The binder covers a mixed surface on a bacterial DUF4440 domain-containing protein: strands bearing arginines and a tyrosine, a short turn rich in hydrogen-bonding groups, one side of a helix, and loops with acidic residues.

Target sequence: MDFKTVIELEKKLLDPSVRKDSTAVDQLLDDSFIEFGTSGRTYDKKIIVERLSEEAPAVVEAYDFSAVQLAPDVIQLRFKTRRRTEDGSLTASLRSSIWKKSGQNWKMIFHQGTKTIP

Starting design, a 90-residue minibinder: MLAKDLSELTQADLEELAEILAGFPGFQISEADEIYADIAENGDDAASRERIARILARQGRRIVRRLERKGRYEKADRLRREMRKYLRFR

In silico complex, binder last:
């Protein structure tokens, strides 16, 4: 039950209509949220919330989800994404997210993407 | 910094150009991150630098067009000026 819930929340954060809604994104990310990018850069919640509302929309396919219960209130998601770039080429990533339950709500505390062959 | 041909851009030039683009509205943060990684991984190869420069130029034009469609003409002109420091850019 919780795995399905958390997978659906992850998919919401990939939806362009949700990403441009800074309030919705703010509610899904924990205040301590950190993302490690493929470049080795770190992105915090403030950066993510600010930038997502202004980005161009993109269709991202997410697939091959699996979930691991790390603690009663902590779930790790593992999945893949792929996206077609502006020049028509395909880019793909392996993804890991950690979600923590706070009260009745799940919030993402960590995300990492690793570039892979499409 | 003076405009260069695509083949003359250094890895440092590409990093600066990517940072400039990432600071403008409309550039996807994940896309910028992938470009940073590409520069770090492949930026010592001349053919790769030219490929990345073409990607950055295309992204810059897309952002300019998006800004102009939204009526943000001053910001679009600012991006053109920044891009022209590194590339021939309309």
């Amino acid at each position: 039950m919780d795995f399905k819930t958390v997978i659906e929340l992850e998919k919401k954060l990939l939806d362009p209509s949700v990403r441009k809604d800074s309030t919705a994104v703010d509610q899904l990310l924990d205040d301590s949220f950190i993302e490690f990018g493929t470049s080795g850069r770190t992105y915090d919640k403030k950066i993510i919330v600010e930038r997502l509302s202004e980005e161009a929309p993109a269709v991202v396919e997410a697939y091959d989800f699996s979930a691991v219960q790390l603690a009663p209130d902590v779930i790790q998601l593992r999945f893949k994404t792929r996206r077609r770039t502006e020049d028509g080429s395909l880019t793909a990533s392996l993804r890991s997210s950690i979600w923590k339950k706070s009260g009745q709500n799940w919030k993402m505390i960590f995300h990492q993407g690793t570039k892979t062959i499409p | 910094m003076l405009a260069k041909d695509l083949s003359e851009l250094t890895q440092a030039d590409l990093e600066e150009l990517a940072e400039i683009l990432a600071g403008f509205p409309g550039f996807q943060i994940s896309e910028a991150d992938e470009i940073y990684a590409d520069i770090a991984e492949n930026g010592d190869d001349a053919a790769s630098r030219e490929r990345i420069a073409r990607i950055l130029a295309r992204q810059g034009r897309r952002i300019v067009r998006r800004l102009e469609r939204k009526g943000r003409y001053e910001k679009a002109d600012r991006l053109r000026r920044e891009m022209r420091k590194y590339l021939r850019f309309r």

The binder's second helix supplies much of the starting interface, flanked by the first helix, the loop between them and the third helix. All structures and outcomes here are computed, with each verdict resting on a predicted complex and none on an experiment. Each trial mutates the incumbent, meaning the best binder design so far.

Trial 1 combines E31->W, D33->N and Q59->R, and computed binding goes down sharply. In the incumbent's second helix, E31 forms a salt bridge with target R83, while D33 hydrogen-bonds to the target's T38 and S39 backbone and S39 and Y43 side chains. Binder Q59 only grazes the target. The variant cannot be placed reliably, so blaming the lost carboxylates is an inference.

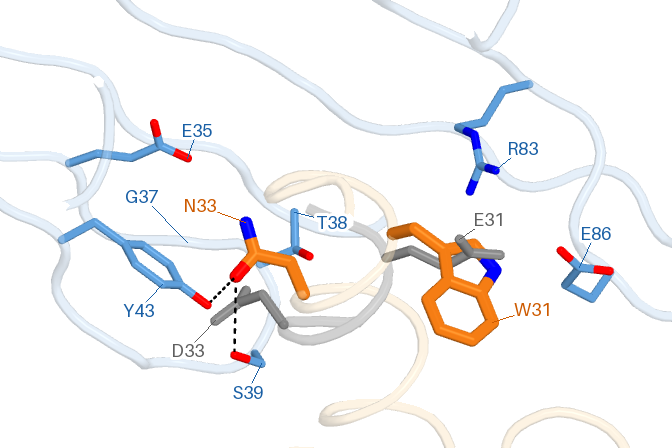
D33->N and E31->W beside target T38, S39, Y43 and R83, with old side chains gray, new ones orange and target residues blue. These views use one predicted model apiece and draw its polar contacts as dashes; the text follows the consensus of the predictions, so the two can differ.

Trial 2, E31->D with A37->G, gives a far poorer predicted binder with an uncertain pose. Aspartate may fall short of target R83, and glycine both loosens a helix and removes the methyl group that rests on target T38 and S39.

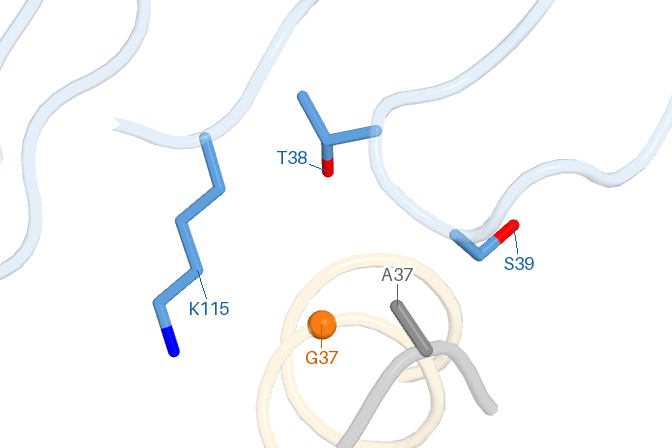
A37->G beside target T38 and S39.

With I29->L and R69->A in trial 3, predicted binding is essentially unchanged, and neither is kept. Binder I29 lies against target Y43 and R51, and leucine retains the tyrosine contact. Position 69 has no lasting contact in either form.

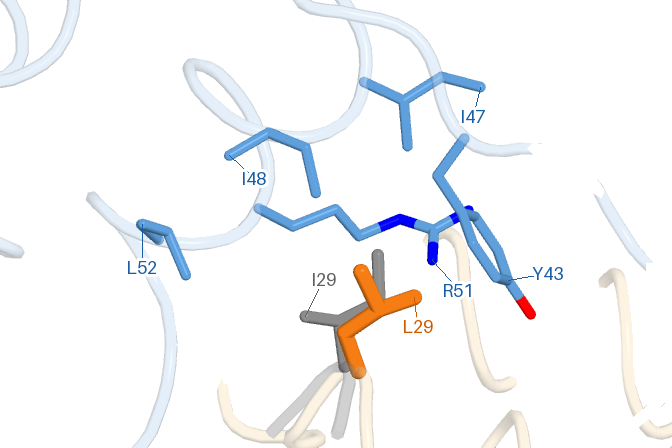
I29->L among target Y43, I48, R51 and L52.

Trial 4 pairs Y36->L with R66->W and leaves predicted affinity about level, so the starting design stays. Leucine takes over the packing against target R41, but tryptophan loses the arginine's contact with target A56. The binder's loop trades a backbone hydrogen bond to target E54 for bonds to R51 and A56.

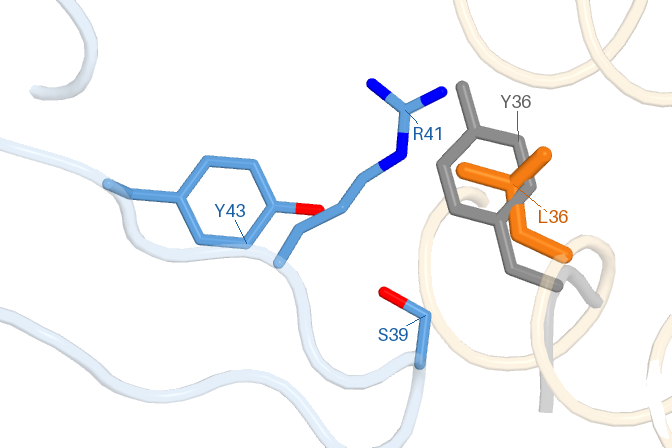
Y36->L near target S39, R41 and Y43.

In trial 5, E31->Q and D33->N greatly reduce predicted binding, and no dependable pose emerges. These amides preserve size while removing charge, which suggests that a carboxylate matters at target R83, at the T38 and S39 turn, or at both.

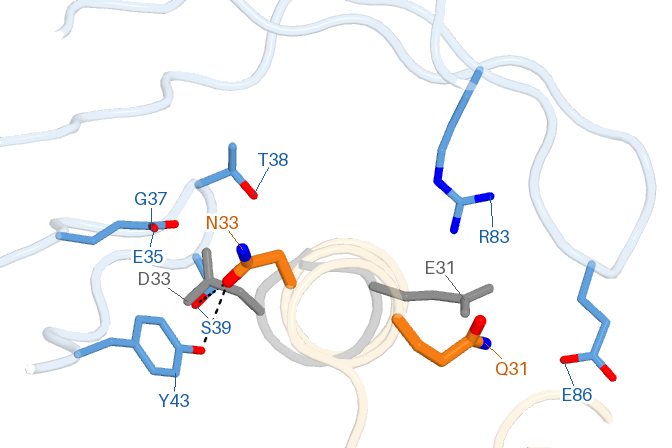
D33->N and E31->Q with target T38, S39, Y43 and R83.

Trial 6 makes Y36->L and I55->K; predicted affinity increases, and both enter the incumbent. Binder L36 still lies against target R41, and binder S30 gains a hydrogen bond to target R83. Position 55, in the third helix, has no stable contact before or after, so neither mutation's own contacts explain the gain.

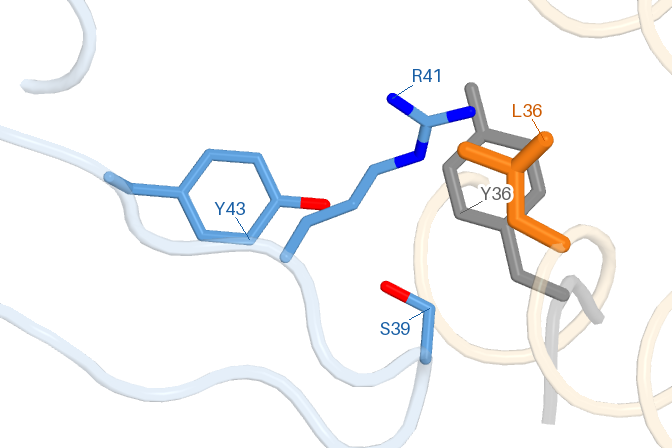
Y36->L beside target R41 and Y43.

Trial 7 introduces D33->Y and K55->I, and predicted affinity decreases steeply. The variant has no trustworthy placement. Since the starting design docks with I55, the likelier cause is a bulky ring replacing the aspartate that hydrogen-bonds into the target's turn.

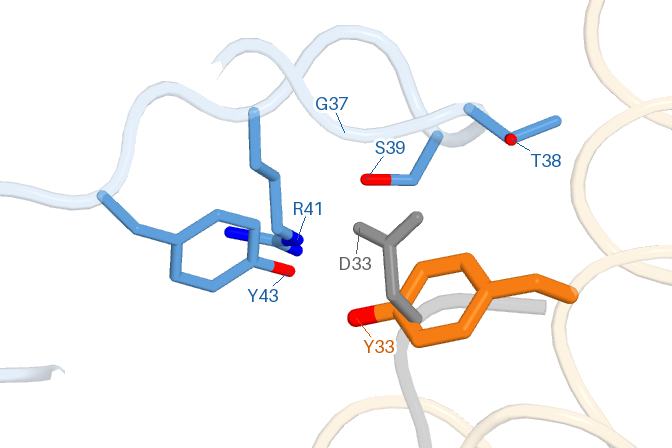
D33->Y laid onto the earlier design's pose, near target T38, S39 and Y43.

After I29->T, E31->D and D33->I in trial 8, computed binding goes far down, leaving the pose unresolved. Isoleucine cannot make the side-chain hydrogen bonds of binder D33, and threonine offers target Y43 less nonpolar surface. Binder E31 sits near the like-charged target E86 in this incumbent, so it has no salt bridge to lose.

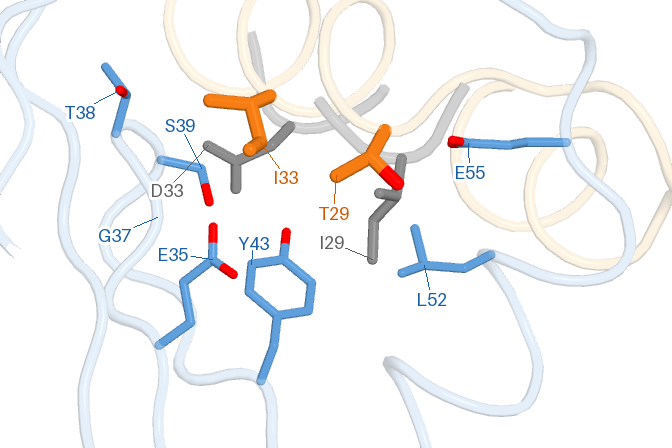
I29->T and D33->I overlaid on the earlier pose, with target S39, Y43 and E55.

Trial 9 brings A22->L, G26->L and E34->D; predicted binding holds steady, and the incumbent stays. The shorter D34 keeps the salt bridge with target R83. Both leucines bond through their backbones, L22 to target R51 and L26 to target A56 in place of E54, which may explain the tolerance.

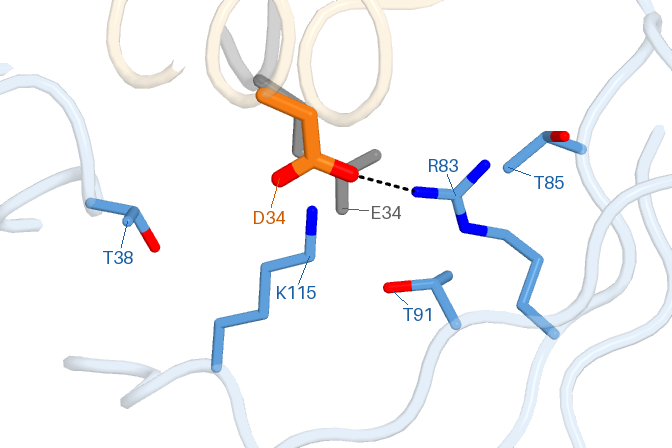
E34->D near target R83, T85 and T91.

E19->R and L36->S make trial 10 a much poorer predicted binder, without a convincing pose. Both original residues engage target R41, E19 by a salt bridge from the first helix and L36 by packing. Charge reversal probably repels that arginine, while serine offers it little cover.

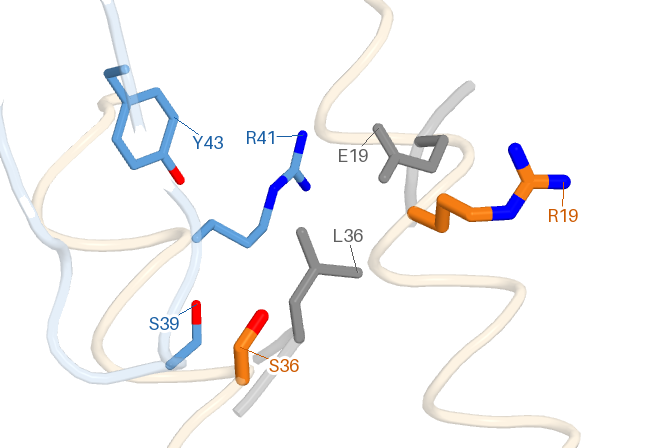
L36->S and E19->R around target R41.

Trial 11 applies A37->V, R62->H and R66->Q, and predicted binding is heavily reduced. Branched valine may crowd target T38 and S39, while the other mutations put at risk a salt bridge to target E86 and packing against target A56. With the complex uncertain, the cause stays open.

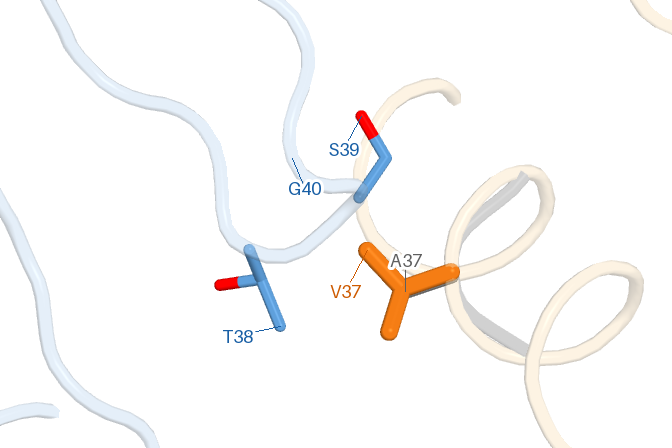
A37->V placed on the earlier pose, beside target T38, S39 and G40.

For E19->I with I29->D in trial 12, computed binding drops a long way and no clear pose remains. The first removes the charge partner of target R41. The second would press a carboxylate against the ring of target Y43, where nonpolar side chains have fitted.

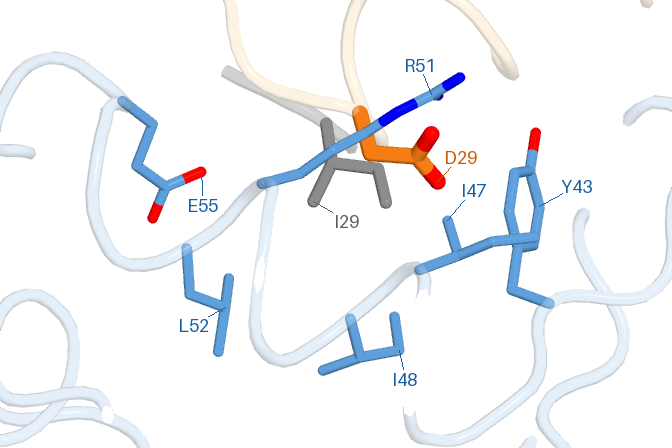
I29->D superimposed on the earlier pose, among target Y43, R51 and E55.

Trial 13, S30->Q with L36->Y, yields a better predicted binder and a new incumbent. Glutamine lies against target R83, where serine made a hydrogen bond, and tyrosine continues the packing on target R41. The longer side chain at 30 may help, but its effect is not isolated.

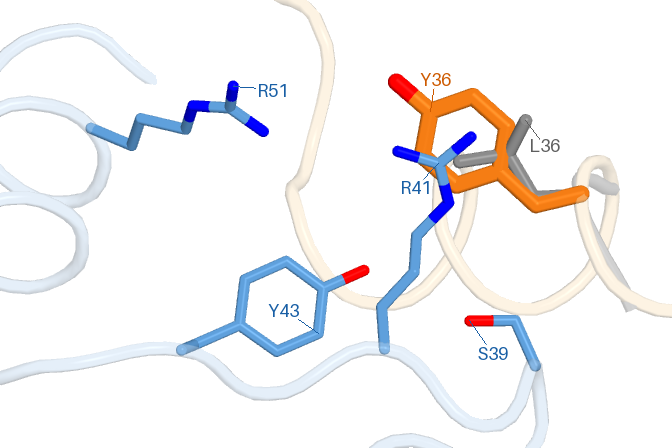
L36->Y with target R41, Y43 and R51.

Trial 14 adds T10->S and R66->W; computed binding goes up, and both are kept. Binder residue 10 makes no persistent contact, W66 rests on target A56 as arginine did, and binder R62 stops packing against target E86. A broad ring may suit the target's loop, though its lack of contact in trial 4 suggests that context matters.

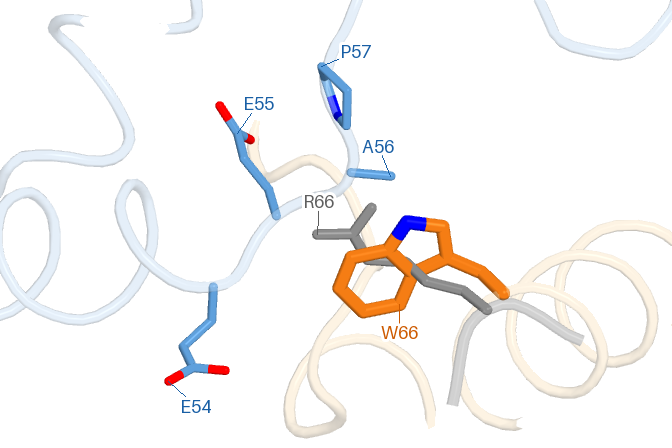
R66->W beside target E55, A56 and P57.

With P25->T and Y36->K in trial 15, predicted affinity decreases greatly. T25 adds a hydrogen bond to target E54, but K36 puts a positive charge beside target R41, a plausible penalty. Binder I29 also loses its backbone bond to target E55, and binder R72 its salt bridge to target E54.

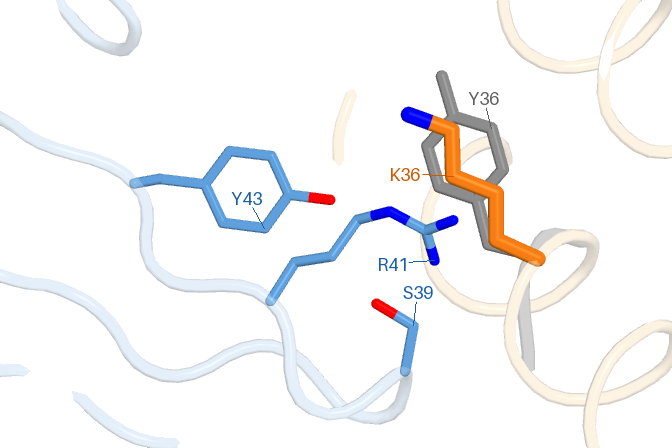
Y36->K next to target R41.

Trial 16 combines Y36->L, R58->A and R62->A. Predicted binding is improved, and all three carry forward. L36 keeps the contact with target R41. Binder R58 gives up a salt bridge to target E86, yet both alanines now pack against that residue, and binder A58 and K55 meet target D87. Smaller side chains may let the third helix settle closer.

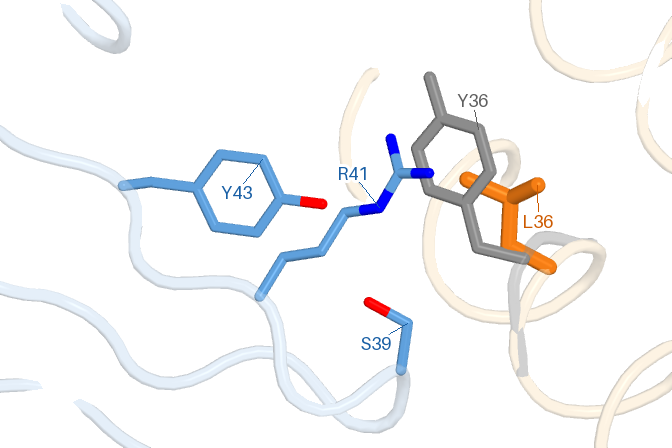
Y36->L alongside target S39, R41 and Y43.

In trial 17, Q28->S and A40->Q send computed binding sharply down. Binder Q28 lies along target E55 and A58 and hydrogen-bonds to the A56 backbone, whereas serine hardly reaches the target. The backbone bonds from binder G26 to target E54 and A56 also vanish. Binder Q40 merely brushes target S39, so the shortened loop residue is the likelier cause.

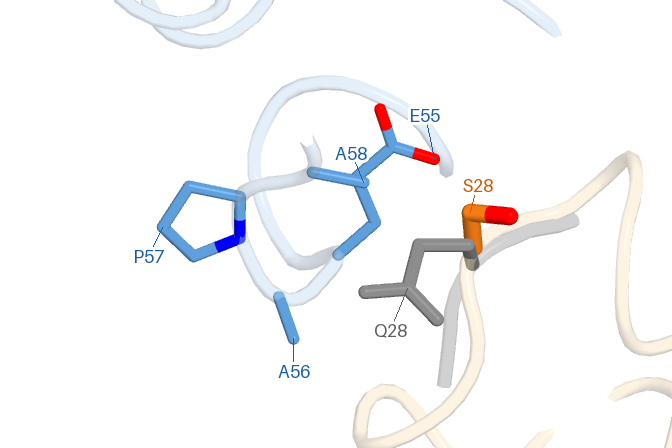
Q28->S beside target E55, A56, P57 and A58.

The best design comes from trial 16 and is a far better predicted binder than the start. It carries T10->S, S30->Q, Y36->L, I55->K, R58->A, R62->A and R66->W.

Final sequence: MLAKDLSELSQADLEELAEILAGFPGFQIQEADEILADIAENGDDAASRERIARKLAAQGRAIVRWLERKGRYEKADRLRREMRKYLRFR

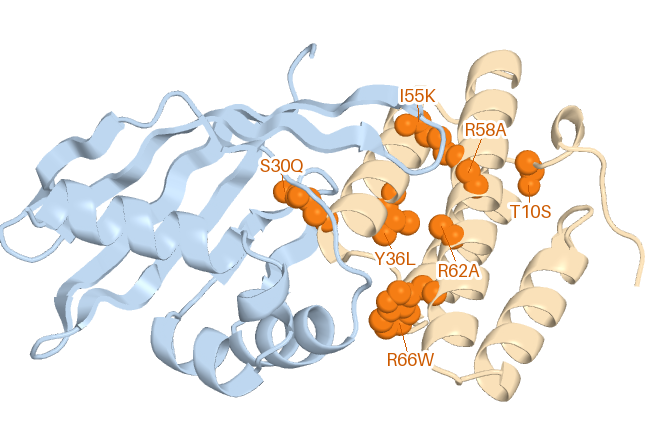
The final complex, with the target pale blue, the binder pale orange and side chains that differ from the start as orange spheres.

The predictions favor a binder whose second helix holds D33 against the target's T38 and S39 turn and Y43, with alanine at 37 and isoleucine or leucine at 29. Target R83 is met by binder Q30, E31 and an acid of either length at 34. Every variant altering binder 31, 33 or 37 is a far poorer predicted binder, although none of these positions is changed alone. Target R41 appears to want binder E19 plus leucine or tyrosine at 36.

Around that core, the predictions favor binder Q28 reaching the target's A56 backbone, W66 on the same target loop, and alanines at 58 and 62 against target E86, with binder K55 forming a salt bridge to target D87. They argue against positive charge near target R41, polar residues at binder 29, a short side chain at 28, and any replacement of D33.